User: A phenylalanine on one of the target's helices lies among leucines, with the binder's third and fourth helices meeting over its ring. The target is an ArsR family transcriptional regulator from Candidatus Woesearchaeota.

Target sequence: MYIDMMSDLNLFKALGEETKHKILQVLSDGERCACEIPSKIDRTQSNTSMHLAKLLEWGIIKFRRDGKKILYSIKDNRVNALFKVLKVKK

Starting binder: EELSEEEAERAIAAYAERLGPEVRDLVREWLREYGLEGGVRAVTLVLIVRAKSREERERVKAAYVEFVRRYRRGDKRAISAFIRALQ

Co-folded model of the target and the binder:
Amino acid sequence: MYIDMMSDLNLFKALGEETKHKILQVLSDGERCACEIPSKIDRTQSNTSMHLAKLLEWGIIKFRRDGKKILYSIKDNRVNALFKVLKVKK
Amino acid sequence: EELSEEEAERAIAAYAERLGPEVRDLVREWLREYGLEGGVRAVTLVLIVRAKSREERERVKAAYVEFVRRYRRGDKRAISAFIRALQ
């Protein structure tokens, strides 16, 4: 119960913060290498890494290693459902 | 206004329809899967993403927090208050 509300509030913070929102939008299109994300969101690698760390801490995204690469993806499936709705203009 | 659980779910679904058919469908899905809190969460997320200012986002977040607090205490007026706070 309390944990559920904190998870919701963290997701609200992430979606309301420009850089985190852009990261989640990019990842809603699929798994991405850490190396690709900064250019896709027009931010520095340092700035991007800081936001990725917070999203990981909040449990919104996850990562896996593929050789030397770190690949990020959405962990919270509600994010995928949300961006699907928001991409459809009507 | 005091609403039963069933009436509250219909009220939030009706509100979602004003936001668009895709939002209505998302809200109906989350109502089915997570109950009333799920439907309210879906509306809140859509409004936060669509908000044009920090003030609007804060107002929507506050309405959500107040809804959860009232709903979990059994307050049958929680959903009506939530919808009113969004206007």

How are mutations to this binder assessed?

Reply: Each round compares a mutant with the reference, the best design so far. All structures, and all gains or losses in binding, are computed rather than measured.

User: The binder's Tyr64, on helix 4, rests against that ring, the target's Phe12, and both packs on and hydrogen-bonds to the target's Asp8. What does Y64I do?

Reply: It is predicted to destabilize the complex, and no reliable pose emerges. Isoleucine is shorter and has no hydroxyl, so it probably gives up both the ring packing and the hydrogen bond.

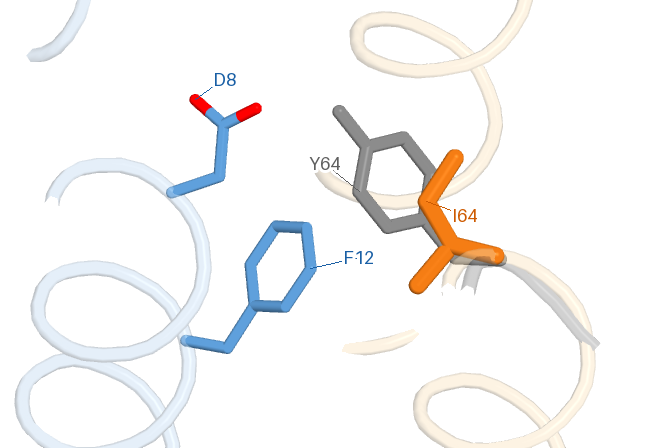
Y64I, overlaid on the reference pose near the target's Asp8 and Phe12, with the old side chain gray, the new one orange and target residues blue. Dashes in these pictures mark polar contacts in a single prediction; the text counts only contacts that most of the models share.

User: On binder helix 2, Trp30 lies against the target's Arg78. What about W30F?

Reply: Computed binding goes down, with the binder's placement uncertain. Tryptophan's broader ring may cover the arginine better than phenylalanine can.

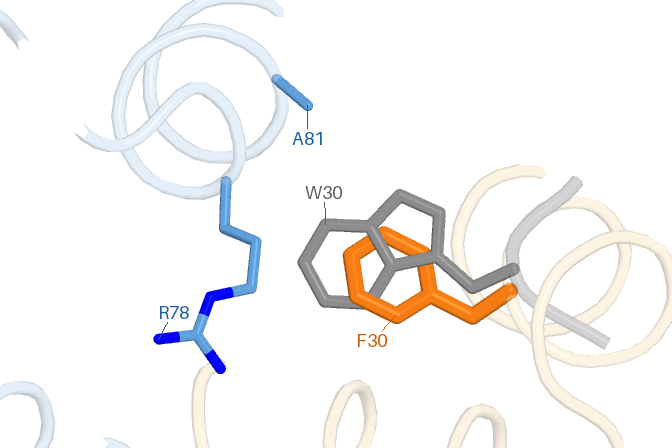
W30F beside the target's Arg78 and Ala81.

User: The binder's Arg57, on helix 4, touches the target's Gly16. How does R57D fare?

Reply: The mutant is predicted to bind worse and has no dependable pose. Glycine leaves backbone exposed, which a long arginine can reach and a short, negative aspartate probably cannot engage.

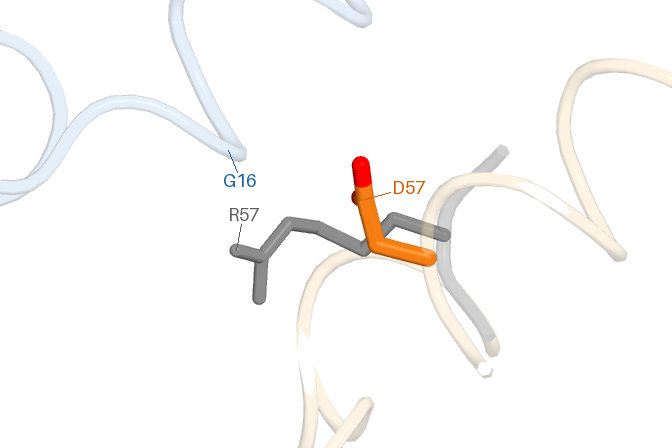
R57D near the target's Gly16.

User: Back at the binder's Tyr64, which contacts the target's Asp8 and Phe12, what happens with Y64K?

Reply: Computed binding falls sharply, and the pose is unresolved. Lysine could in principle pair with Asp8, but like isoleucine it lacks the hydroxyl-bearing ring this position seems to need.

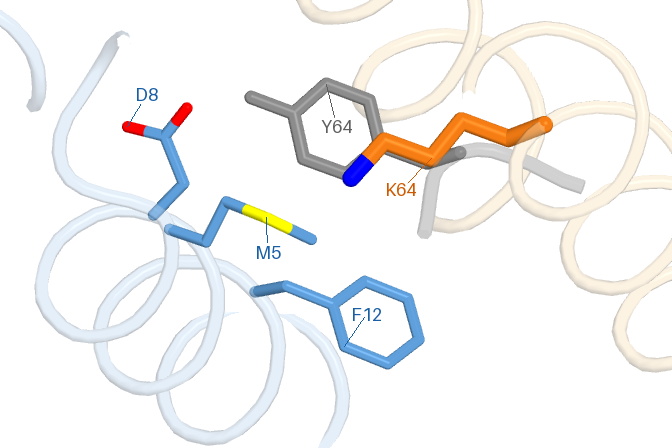
Y64K with the target's Met5, Asp8 and Phe12.

User: Further along helix 4, the binder's Val68 touches the target's Met5. And V68F?

Reply: Predicted binding is about the same, so Val68 stays. Phenylalanine still meets Met5, while the binder's Arg72 loses its hydrogen bond to the backbone of the target's Met1. Any benefit from the larger ring may be offset by that loss.

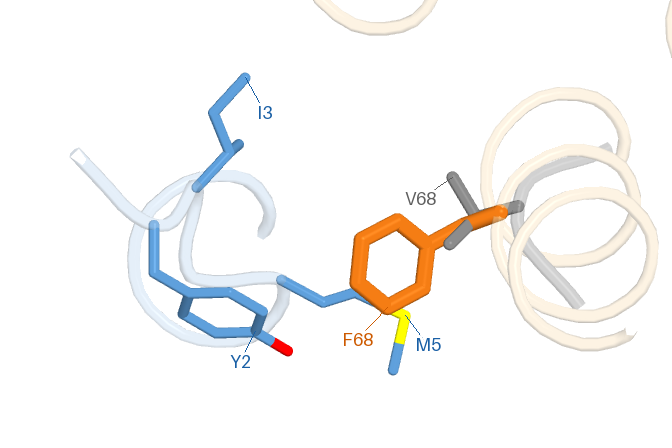
V68F by the target's Tyr2, Ile3 and Met5.

User: The binder's Val65, also on helix 4, only grazes the target's Met5 and Leu9. What comes of V65K?

Reply: It is predicted to destabilize the complex severely, leaving no trustworthy pose. A charge is probably unwelcome beside these nonpolar residues, however light the original contact.

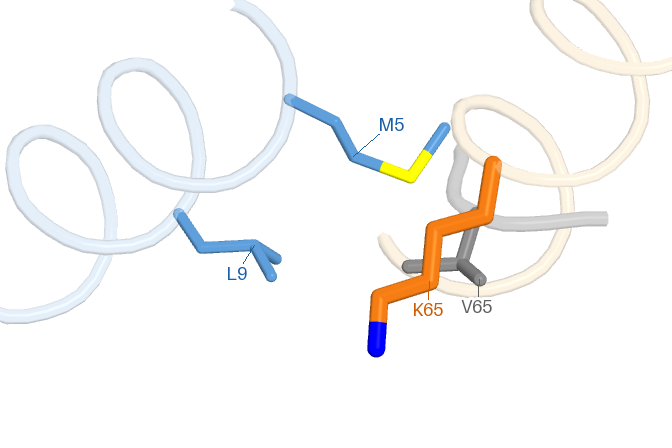
V65K facing the target's Met5 and Leu9.

User: On binder helix 3, Arg41 packs against the target's Asp8 and forms a salt bridge with it, while sitting near the target's Arg78. What does R41V do?

Reply: Computed binding goes up greatly, and this mutant becomes the reference. Val41 packs against the target's Phe12, and the binder's Tyr64 gains contact with the target's Leu9. Nonpolar packing, together with the removal of a positive charge near Arg78, apparently outweighs the salt bridge.

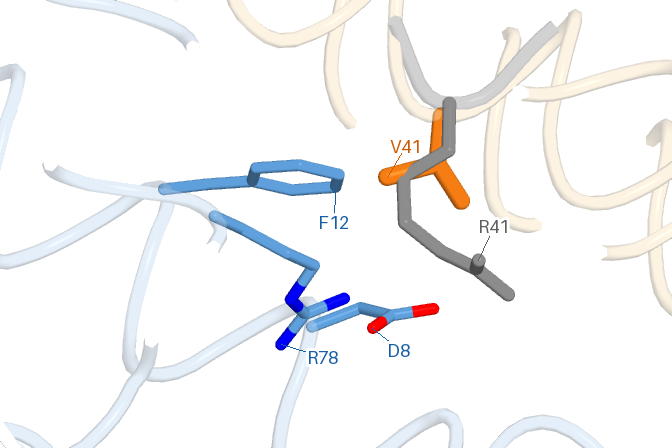
R41V among the target's Asp8, Phe12 and Arg78.

User: The binder's Glu33, on helix 2, makes no consistent contact with the target. What about E33A?

Reply: Computed binding is essentially unchanged, and Glu33 is kept. Alanine makes no lasting contact either, as suits a position outside the interface.

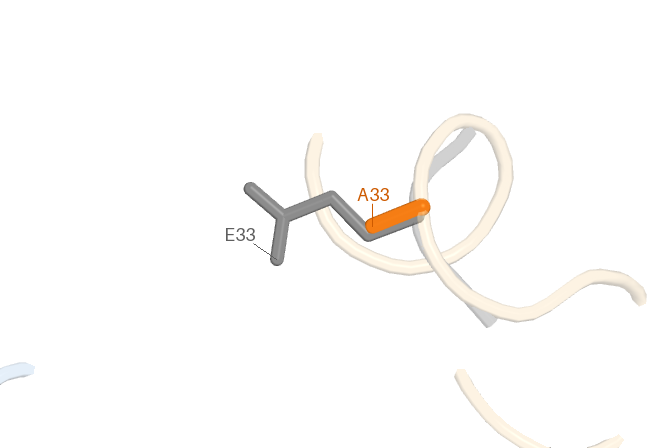
E33A, with no target residue near enough to draw.

User: The binder's Val41 now sits against the target's Phe12. How does V41K compare?

Reply: It is predicted to bind much worse. Lysine restores the salt bridge to the target's Asp8 but leaves Phe12, and the binder's Tyr64 loses touch with the target's Met5 and Leu9. With both arginine and lysine trailing valine, a long, positive side chain appears to cost more here than its ion pair returns.

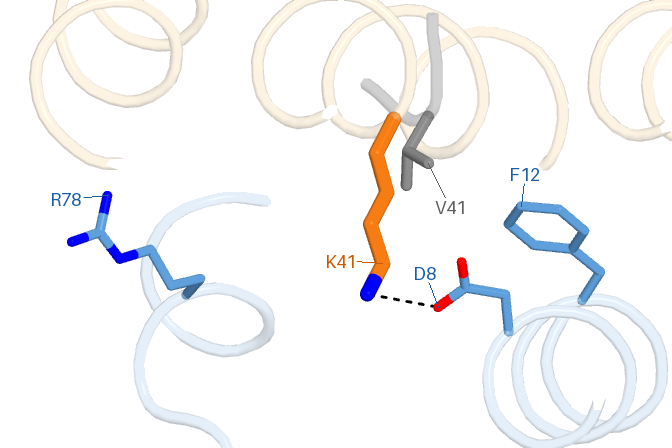
V41K with the target's Asp8, Phe12 and Arg78.

User: Ile48, on binder helix 3, also leans on the target's Phe12. What follows from I48L?

Reply: Computed binding drops steeply. Leucine still touches Phe12, so the contacts do not explain the loss. Moving the branch point away from the backbone may spoil the fit.

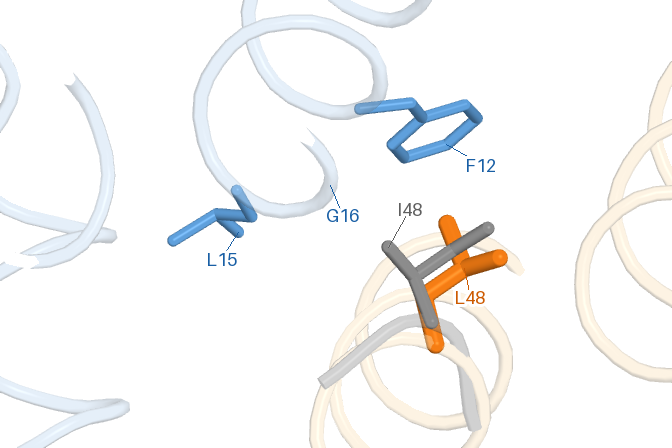
I48L near the target's Phe12, Leu15 and Gly16.

User: One turn earlier, the binder's Leu45 contacts the target's Leu11, Phe12 and Leu82. And L45I?

Reply: The prediction is a strongly destabilized complex. Isoleucine touches the same residues, which leaves the cause unclear, though bulk close to the backbone could crowd a tight spot.

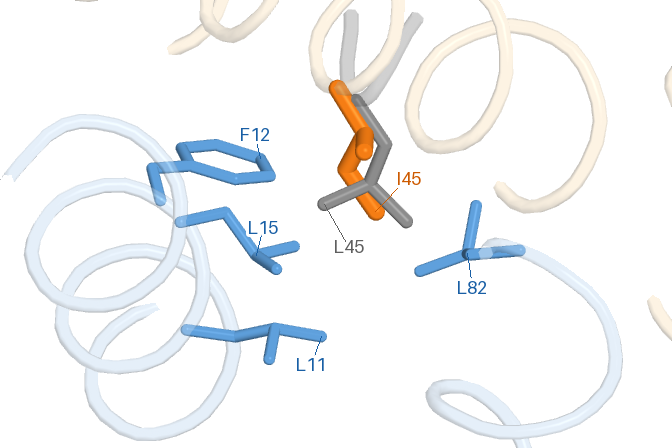
L45I among the target's Leu11, Phe12, Leu15 and Leu82.

User: With the binder's Leu45 still against the target's Leu11, Phe12 and Leu82, what does L45A do?

Reply: It is predicted to stabilize the complex and joins R41V in the reference. Alanine lets go of Leu11 but keeps Phe12 and Leu82. The binder's Trp30 now reaches the target's Leu82, and the binder's Val46 meets the target's Leu86, suggesting that a smaller side chain lets the helices settle closer.

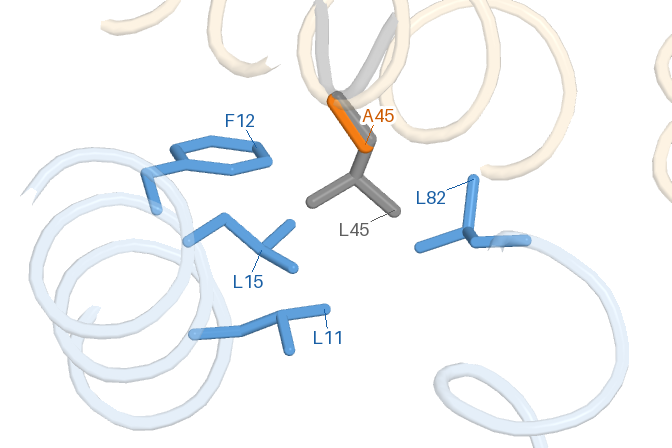
L45A with the target's Leu11, Phe12, Leu15 and Leu82.

User: In this reference, the binder's Ile48 touches the target's Phe12 and Leu15. What about I48V?

Reply: Predicted binding holds roughly level, so Ile48 remains. Valine keeps both contacts. Like isoleucine, and unlike leucine, it branches at its first side-chain carbon, so shape may matter more than length here.

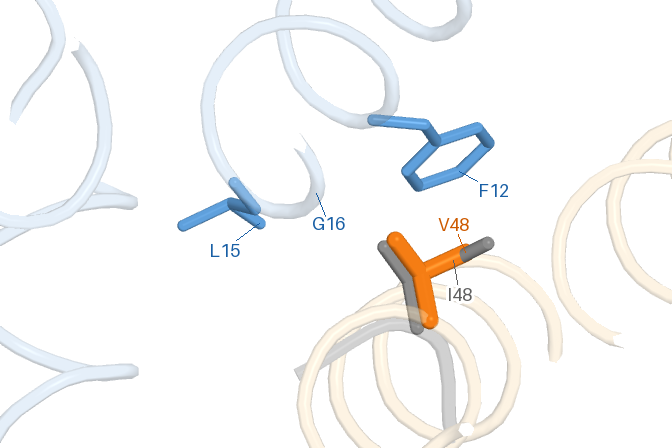
I48V by the target's Phe12, Leu15 and Gly16.

User: The binder's Ala45 nestles against the target's Phe12 and Leu82. How does A45G fare?

Reply: Computed binding goes down heavily. Glycine only brushes the target's Phe12, Leu15 and Leu82, and the contacts gained by the binder's Trp30 and Val46 disappear. A methyl group seems to be just enough to fill this space, and glycine may also loosen the helix.

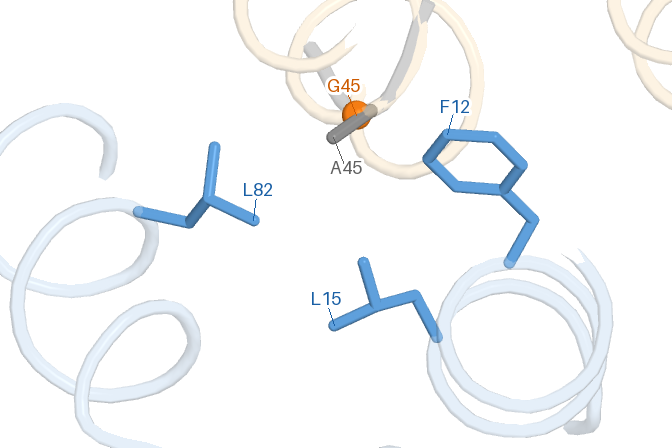
A45G near the target's Phe12, Leu15 and Leu82.

User: The binder's Val65 now packs against the target's Leu9. What happens with V65W?

Reply: This mutant is predicted to bind worse. Tryptophan touches both Met5 and Leu9 of the target, but the binder's Ile48 loses the target's Phe12, and the binder's Arg57 loses a hydrogen bond to the backbone of the target's Gly16. The bulky ring may shift the binder, trading central contacts for one at the edge.

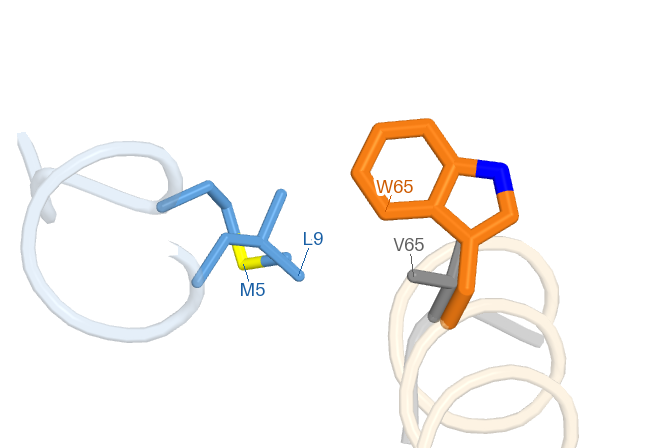
V65W facing the target's Met5 and Leu9.

User: Thr44, on binder helix 3, sits against the target's Phe12. And T44K?

Reply: Computed binding is far lower, and the binder cannot be placed with confidence. A long, charged side chain probably fits poorly in the close packing around the ring.

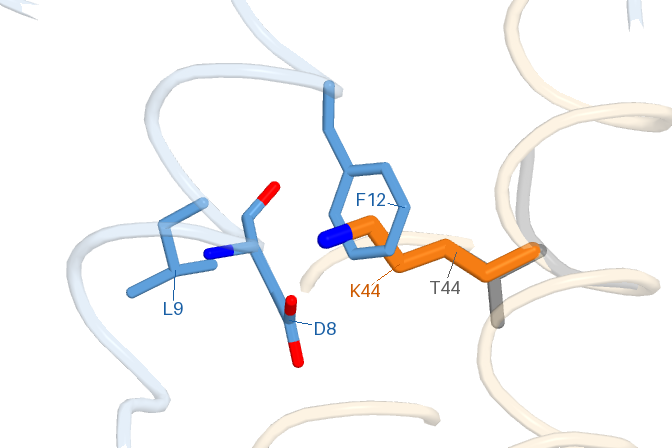
T44K, overlaid on the reference pose by the target's Asp8, Leu9 and Phe12.

User: On binder helix 2, Glu22 lies against the target's Val85. What does E22I do?

Reply: It is predicted to destabilize the complex substantially. Isoleucine still touches Val85, but the binder's Val46 parts from the target's Leu86, and the binder's Arg57 loses its hydrogen bond to the target's Gly16 backbone. The local contact offers no explanation, though these losses suggest a shifted pose.

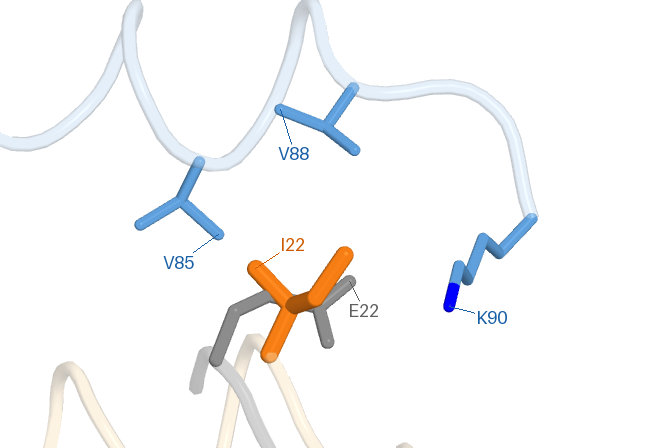
E22I with the target's Val85, Val88 and Lys90.

User: Val49, on binder helix 3, contacts the target's Leu15, His21 and Leu86. What about V49I?

Reply: Computed binding stays about where it is, and Val49 is retained. Isoleucine meets the same residues, so there seems to be room for an extra carbon but little reward for it.

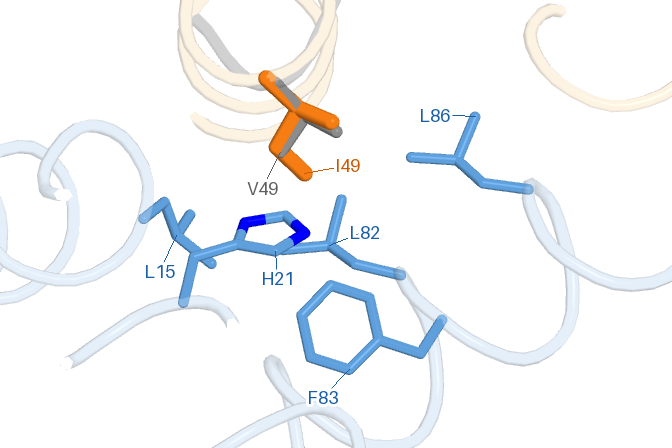
V49I among the target's Leu15, His21, Leu82, Phe83 and Leu86.

User: Which design comes out best overall?

Reply: The one carrying R41V and L45A. It is predicted to bind far better than the starting binder, and its interface is modelled with confidence.

Final binder: EELSEEEAERAIAAYAERLGPEVRDLVREWLREYGLEGGVVAVTAVLIVRAKSREERERVKAAYVEFVRRYRRGDKRAISAFIRALQ

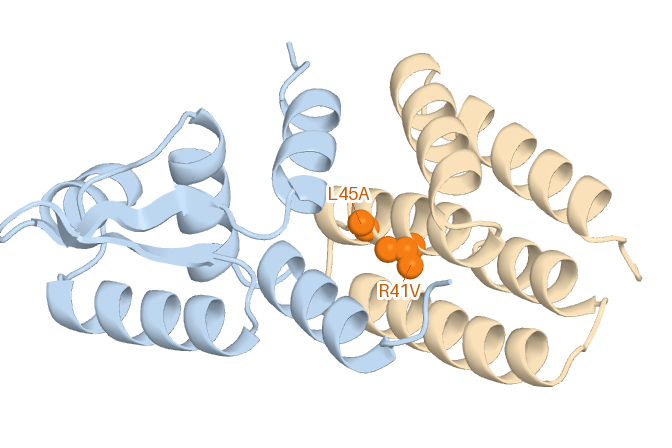
The whole final complex, with the target pale blue, the binder pale orange and the side chains that differ from the start as orange spheres.

User: What does this target want from a binder?

Reply: The predictions favor close, mostly nonpolar packing around the target's Phe12, which binder positions 41, 44, 45, 48, 61 and 64 surround. Helix 3 does best with compact side chains: valine at 41, threonine at 44, alanine at 45, and isoleucine or valine at 48 and 49.

On binder helix 4, they favor Tyr64 for its ring and its hydrogen bond to the target's Asp8, a small nonpolar residue at 65 facing the target's Leu9, and Arg57 reaching the target's Gly16 backbone. On helix 2, they favor keeping Trp30 against the target's Arg78 and Leu82, and Glu22 beside the target's Val85. Binder positions 33 and 68 tolerate the replacements tried.

The predictions argue against lysine at binder positions 41, 44, 64 and 65, even where a salt bridge is available. They also disfavor leucine at 48, tryptophan at 65, and either a branched side chain or glycine at 45.